The target is the Tat pathway signal sequence domain protein from Actinomycetes.

Target sequence: MTHNSHKIPRRALLGGMAASGLAVALAPEAFALPQVPASPIQPSRVQRWSGMRSVNDWPIGAAAAAQTVEGAGIDVTLTTGAPSVVLLHALRRINYELVSLRPGDVAGLQHDRNVASPQRSNLLSGTAFLFRESFLPYGSTGDLFPDEIVVLEDIVAESRGVLAWGGHLKVPDQSLIYLAKGPTSPEVGRLQSHFDMVDHVDASGGAGTINAYLPERRAAALRELRLRRRR

Starting minibinder sequence: MQELLQEFPEFARAVREAERDHPEWKDDPEVQRLVADAKAFFRRLAALAFKPDADEAELRELRREFRGLQARFRRLLRR

Here is the predicted structure of the unmutated complex.
């Protein structure tokens, strides 16, 4: 039995202590997302990726292994080390917060160099995954519920610049989550250490207890989105 | 109001699970209408969620609308 702080008036500030001034700024539009009608699937410009590194500068052909997504009982092949740690955390959050993942829902490492976008080259280096691609085809928008977009943007914000979501690309790729930083980025190493600690100490990895709709989390997600758009 | 903010994600997840079990749903106009209506519902819910003086009549109308979405979803599952 938890003494839920949400039911105790004086404890309402505890959940928002880090976001005291920001909680008021998260009026209804904090849950509003860009409203783009579902577009026809745009023809992809498939091109052969010729480089030895994906667009995020990770080497193609590095050691990769089938990794189990804890809680979902499915495997995904990802490059070992930081990419696996970070991407598996994101996949566990998707499994708990969006939809239960089943075999066939997730694709990791790809070997086919004919890619629809430079960001899809990140699948060649095992530093990206696709989730539910059959329902989220390349180039389409508007296929996700607004609350699902809130969760995906929270995952990206939690990663503090290391992860990106393809739904924000110029040609949207709503199924794609990928590392946006290269192998020498200090942010990658710091995030790996953080998620190793969380996953080691708490077997749920925090994913089952994360609430993306908390005002301070939503404020951080909106700030991250704004920063990326200014680029 | 808090009840609806908690219930809608569960509804959305149930729709996503059903899409997995019903591949024909991707091109079904009735499912497409349900999804569109559910998105519009959540936007209205979010707009009212932080009003300190939310109209009780508006709240009842939102709850009635959500029950309608749930009923339509259940009918689709029974087809």
């Amino acid at each position: 039995m938890t003494h839920n702080s949400h039911k105790i008036p004086r404890r309402a500030l505890l959940g928002g202590m880090a976001a005291s001034g920001l909680a008021v700024a998260l009026a209804p539009e904090a849950f509003a997302l860009p409203q783009v009608p579902a577009s026809p699937i745009q023809p992809s410009r498939v091109q052969r990726w010729s480089g030895m590194r994906s667009v995020n500068d990770w080497p193609i052909g590095a050691a990769a292994a089938a990794q189990t997504v804890e809680g979902a009982g499915i495997d995904v092949t990802l490059t070992t080390g930081a990419p696996s740690v970070v991407l598996l955390h994101a996949l566990r959050r998707i499994n708990y917060e969006l939809v239960s993942l089943r075999p066939g829902d997730v694709a990791g490492l790809q070997h086919d160099r004919n890619v629809a976008s430079p960001q899809r080259s990140n699948l060649l280096s095992g530093t990206a995954f696709l989730f539910r691609e059959s329902f989220l085809p390349y180039g389409s928008t508007g296929d996700l519920f607004p609350d699902e977009i809130v969760v995906l943007e929270d995952i990206v914000a939690e990663s503090r610049g290391v992860l990106a979501w393809g739904g924000h690309l110029k040609v949207p790729d709503q199924s794609l989550i990928y590392l946006a930083k290269g192998p020498t980025s200090p942010e990658v190493g710091r995030l790996q250490s953080h998620f190793d600690m969380v996953d080691h100490v708490d077997a749920s990895g925090g994913a089952g207890t994360i609430n993306a709709y908390l005002p301070e989390r939503r404020a951080a997600a909106l700030r991250e989105l704004r920063l990326r758009r200014r680029r | 109001m808090q009840e609806l903010l908690q219930e809608f994600p569960e509804f959305a997840r149930a729709v996503r699970e059903a899409e997995r079990d019903h591949p024909e749903w991707k091109d079904d106009p009735e499912v497409q209408r349900l999804v569109a209506d559910a998105k519009a519902f959540f936007r209205r819910l979010a707009a009212l969620a932080f009003k300190p003086d939310a109209d009780e009549a508006e709240l009842r109308e939102l709850r009635r609308e959500f029950r309608g979405l749930q009923a339509r979803f259940r009918r689709l599952l029974r087809r």

All structures here, and all gains, losses and neutral effects, are computed rather than measured.

## Variant 1: R20E

R20E is predicted to weaken binding relative to the starting design, which remains the template for further mutations. It reverses a charge on binder helix 1, but neither design docks convincingly, so no contact explains the loss.

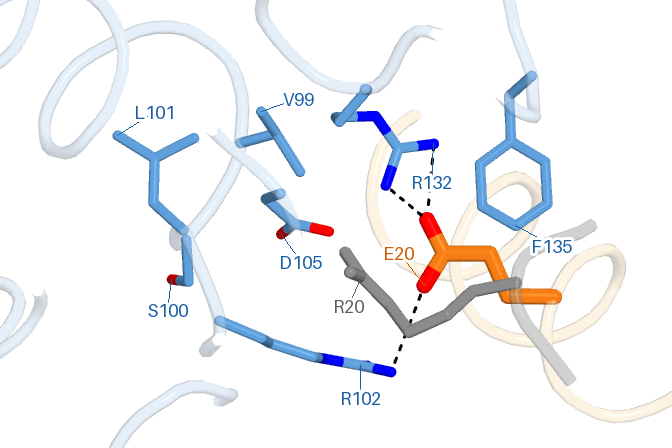
R20E near target R102, D105 and R132, with the old side chain gray, the new one orange and target residues blue. Throughout, dashed lines are the polar contacts of just the one model drawn; the description keeps to bonds found in a majority of the models.

## Variant 2: R43Q

R43Q leaves predicted binding about the same. Removing this positive charge from binder helix 3 still gives no reliable pose, and the template stays.

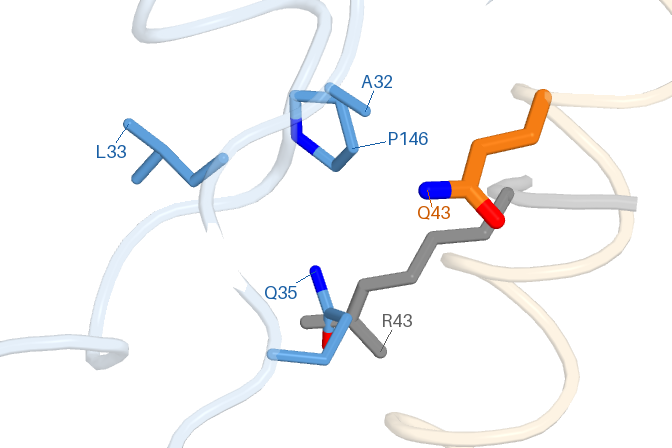
R43Q with target A32, L33, Q35 and P146.

## Variant 3: A46M

A46M is neutral in the calculation and is not kept. Methionine puts a longer nonpolar side chain on helix 3, but the binder's placement remains uncertain.

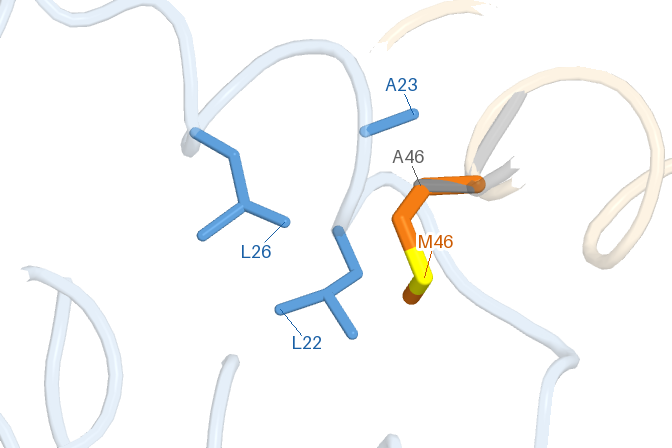
A46M near target L22, A23 and L26, with the old binder laid onto the new pose.

## Variant 4: P9S+R16P

P9S+R16P is a predicted loss. The pair removes one proline from helix 1 and adds another further along. Proline can disrupt a helix, but with two changes and no trustworthy pose, the cause is unclear.

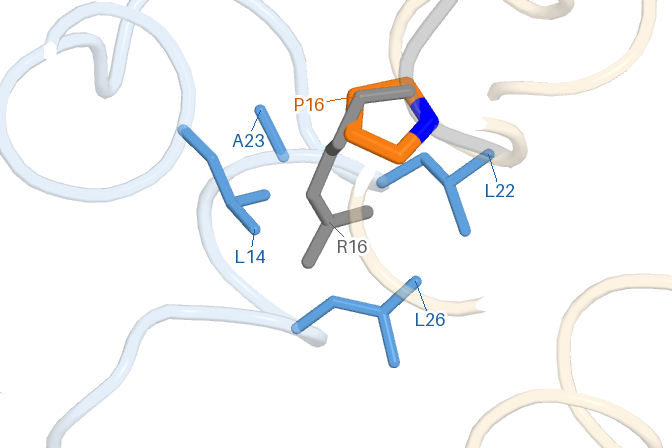
R16P near target L14, L22, A23 and L26, with the old binder overlaid on the new pose.

## Variant 5: F42I

F42I is predicted to strengthen binding greatly and becomes the template. The binder now docks in a well-defined way, with I42 on helix 3 resting against target L26 and P146. Isoleucine probably fits this nonpolar patch better than the larger, flat phenylalanine ring, although there is no dependable earlier pose to compare.

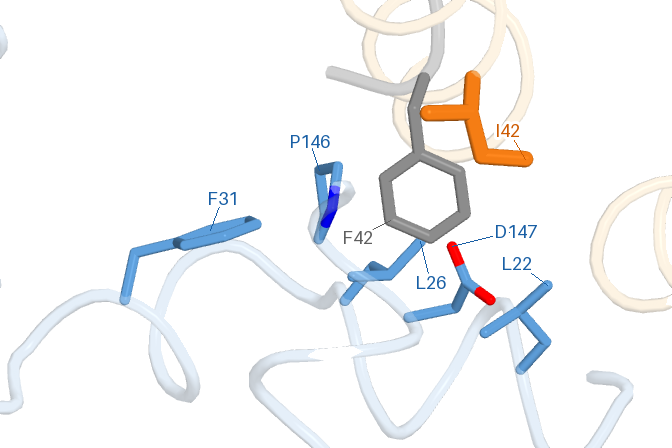
F42I with target L22, L26, F31, P146 and D147.

## Variant 6: R16H+E17R

R16H+E17R is predicted to bind far worse. In the template, binder R16 forms a salt bridge with target E148, hydrogen bonds to the D143 backbone and lies against V99, R132 and F145. Binder E17 touches target V99 and hydrogen bonds to S100. Replacing both leaves no credible pose, and their separate effects cannot be read from this variant.

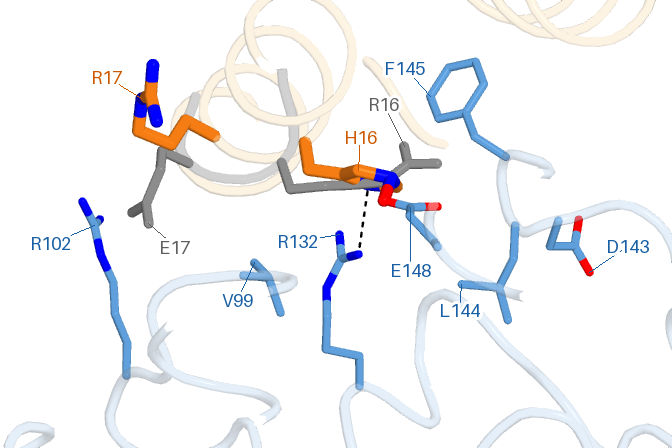
R16H+E17R with target V99, R102, R132, D143, F145 and E148.

## Variant 7: F8Q+F50W

F8Q+F50W is disfavored by the calculation. On helix 1, binder F8 packs against target F145 and D147, whereas Q8 offers only a hydrogen bond to D147. On helix 3, W50 retains the phenylalanine's contacts with target A23, V24 and A27, reaches P28 and hydrogen bonds to the A23 backbone. Lost aromatic packing at position 8 may outweigh those additions, but neither mutation is tested alone.

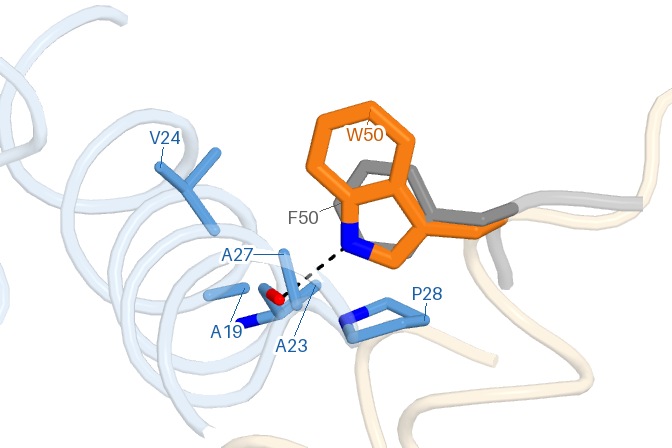
F50W with target A19, A23, V24, A27 and P28.

## Variant 8: E17R

E17R alone is predicted to destabilize the complex severely. The glutamate's contacts with target V99 and S100 disappear, and arginine finds no lasting partner. Binder R13, R16 and R20 also lose contacts, with target Y96, R132 and D105 respectively. Another positive charge probably sits poorly among these arginines and near target R102. This mutation could by itself account for the loss in variant 6.

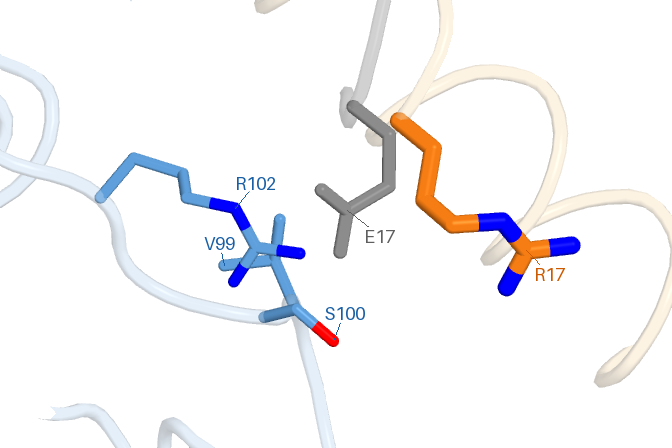
E17R with target V99, S100 and R102.

## Variant 9: L5R

L5R brings a large predicted loss. Binder L5, early in helix 1, nestles against target S20, L22 and A23, and with arginine there the docking becomes unreliable. This mostly nonpolar surface probably offers little to compensate for burying a charge.

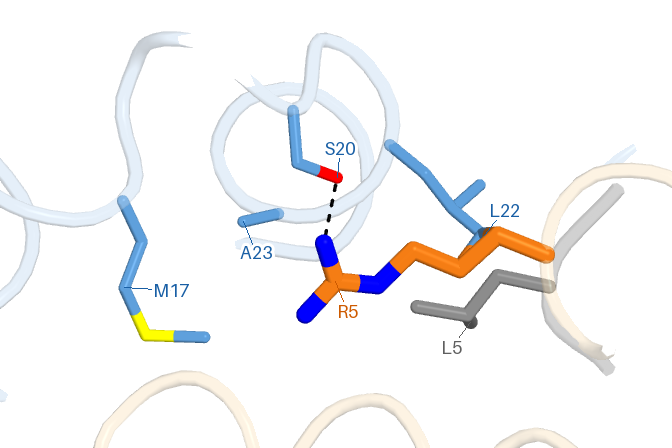
L5R with target M17, S20, L22 and A23.

## Variant 10: R20I+K39V

R20I+K39V is predicted to weaken binding sharply. Binder R20 has a salt bridge with target D105 and a hydrogen bond to the S100 backbone, while I20 engages only R102. On helix 3, V39 keeps the lysine's contact with target F145 and adds P146, but cannot supply its hydrogen bond to the G142 backbone. The binder also shifts. Losing polar anchors on both helices is a plausible cause, though their shares are unknown.

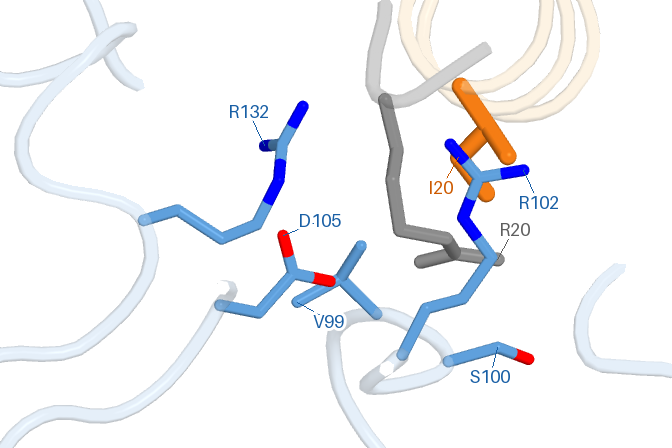
R20I with target V99, S100, R102, D105 and R132.

## Variant 11: R13I+R16K

R13I+R16K is strongly disfavored by the calculation, and no clear pose survives. Isoleucine cannot replace the hydrogen bond from binder R13 to the target Y96 backbone. Lysine preserves the charge of R16, but may be unable to bridge target D143 and E148 as arginine's broad tip does. Either change could be responsible.

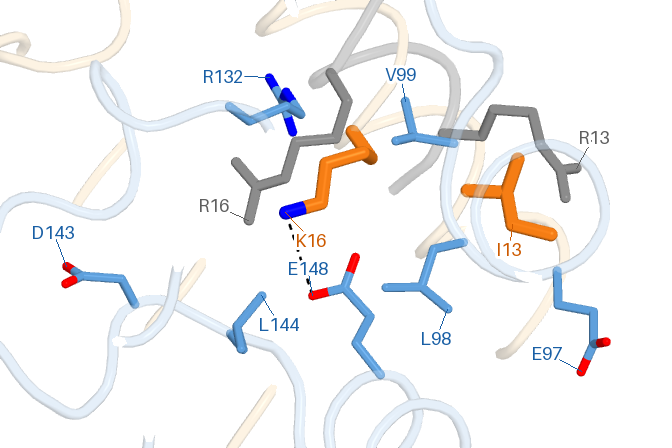
R13I+R16K with target E97, L98, V99, R132, D143 and E148.

## Variant 12: A12S

A12S is predicted to stabilize the complex and is carried forward. Serine keeps the alanine's contact with target F145 and adds a hydrogen bond to D147. Binder R43 loses contact with target P146, but the new bond, gained with very little extra bulk on helix 1, probably more than compensates.

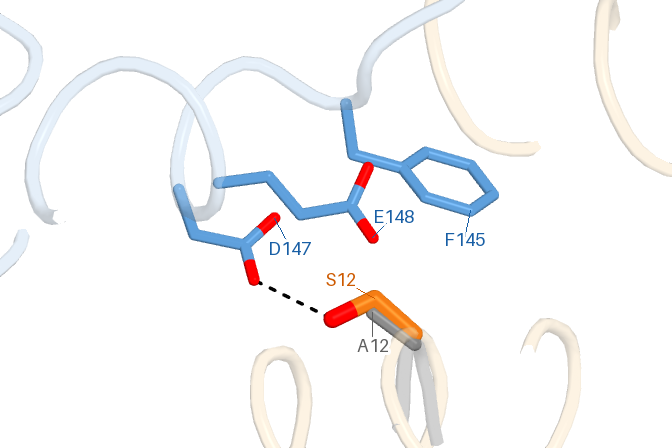
A12S with target F145, D147 and E148.

## Variant 13: A38I

A38I is predicted to bind much worse. Both side chains reach target F145 from helix 3. With isoleucine, binder I42 also touches that ring, but F8 and V15 lose it, and R16 loses contact with target R132. The branched side chain seems to crowd a site shared by both helices.

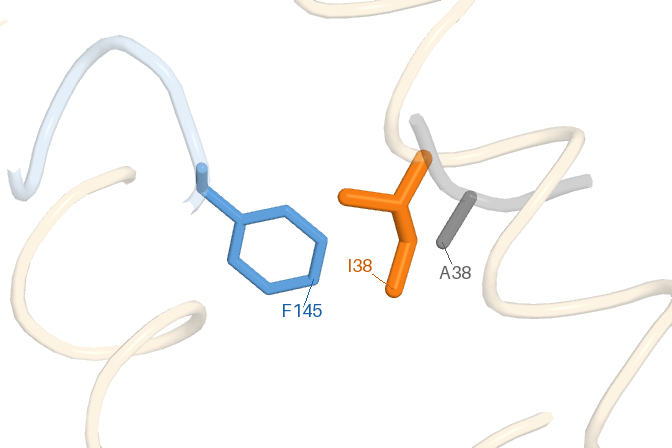
A38I beside target F145.

## Variant 14: A46K

For A46K, the calculation gives a large loss. Binder A46 sits against target L26, whereas lysine only grazes P146 and V150 in a shifted pose. A long, charged side chain is probably a poor match for these nonpolar surroundings.

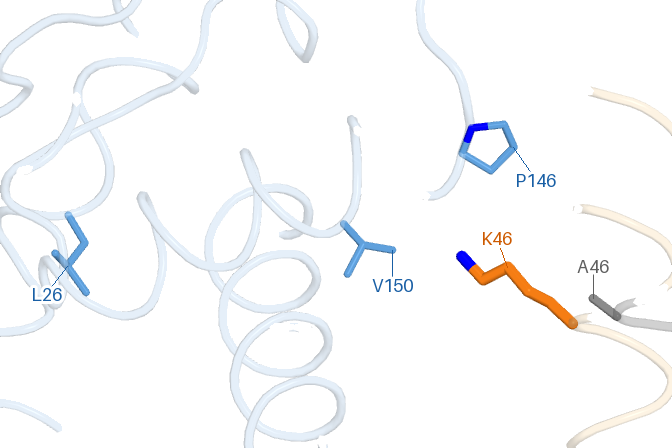
A46K with target L26, P146 and V150.

## Variant 15: R20Y+F50W

R20Y+F50W is a predicted gain and becomes the template. Binder R20 pairs with target D105 but lies close to the like charges of R102 and R132. Tyrosine gives up that salt bridge and removes the likely repulsion. It hydrogen bonds to target D105 and R132, keeps the S100 backbone bond and packs against V99, R102 and D105.

Binder F50 touches only target A27 in the previous template, while W50 spans A23, V24, A27 and P28 and hydrogen bonds to the A23 backbone. Both changes look helpful, but neither is isolated, and W50 makes the same contacts in the disfavored variant 7.

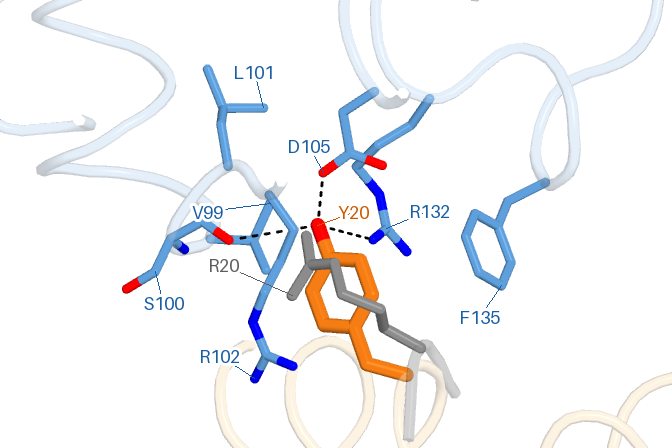
R20Y with target V99, S100, R102, D105 and R132.

## Variant 16: I42H

I42H is predicted to weaken binding. Histidine retains target P146 but loses L26. As the pose moves, binder A46 also leaves L26, and L5 and P9 leave target L22. Together with the earlier phenylalanine, this suggests that flat rings suit position 42 less well than a branched aliphatic side chain.

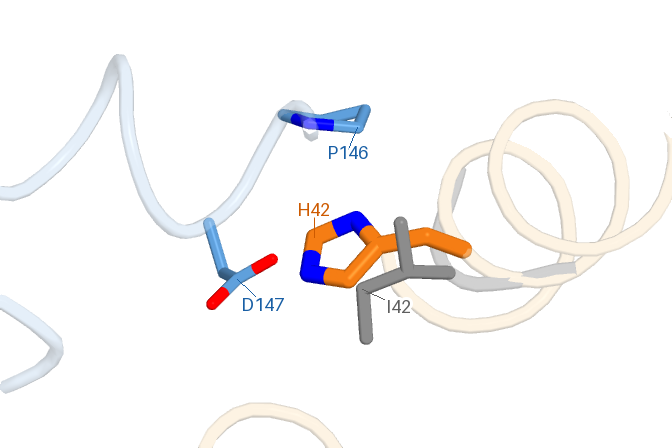
I42H near target P146 and D147, with the old binder superimposed on the new pose.

## Variant 17: A46L

A46L makes little difference to predicted binding and is not adopted. The binder repositions, and residue 46 trades target L26 for P146 and Y213. Binder K39, I42 and W50 gain contacts, while L5, P9 and R13 lose some, apparently an even exchange. Leucine's tolerance here suggests that lysine's problem is its charge more than its size.

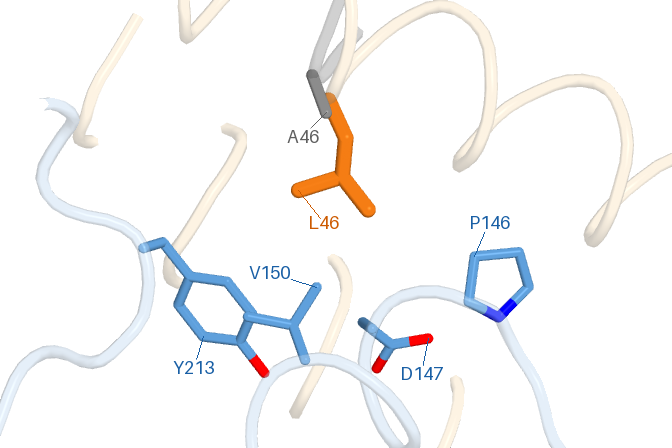
A46L near target P146, D147, V150 and Y213, with the old binder laid onto the new pose.

## What the predictions favor

The best design carries A12S+R20Y+F42I+F50W. It has a confidently modelled interface and is predicted to bind far better than the start.

Final sequence: MQELLQEFPEFSRAVREAEYDHPEWKDDPEVQRLVADAKAFIRRLAALAWKPDADEAELRELRREFRGLQARFRRLLRR

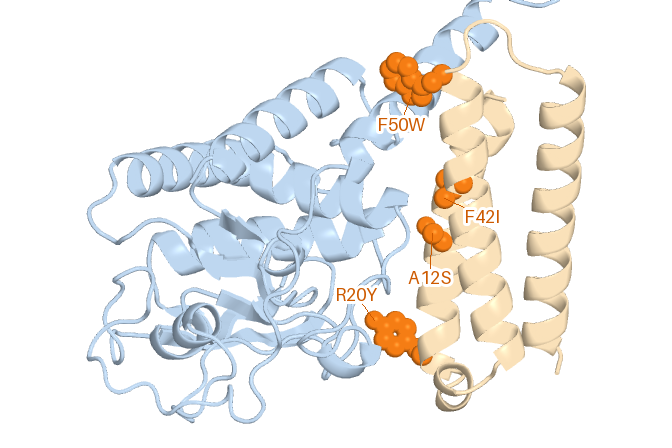
The final complex, with the target pale blue, the binder pale orange and side chains that differ from the start as orange spheres.

The predictions favor nonpolar side chains against the target's stretch from L22 to P28. The clearest case is binder I42, between target L26 and P146, supported by leucine at position 5 and alanine or leucine at 46. Tryptophan at 50 extends this surface, though its benefit appears only alongside Y20.

Target F145 is surrounded by binder F8, S12, V15, V35, A38 and K39, and the fit appears tight. Position 38 does best staying small, while serine at 12 adds a hydrogen bond to target D147.

The rest of helix 1 supplies polar partners. Binder R13 bonds to the target backbone at N95 and Y96, and R16 pairs with target E148, although both are tested only in combinations. In the final model, binder E17 and E19 form salt bridges with target R102 and R132 respectively, and the uncharged Y20 links target D105 and R132.

The calculations argue against positive charge at binder positions 5, 17 and 46, extra bulk at 38, and phenylalanine or histidine at 42.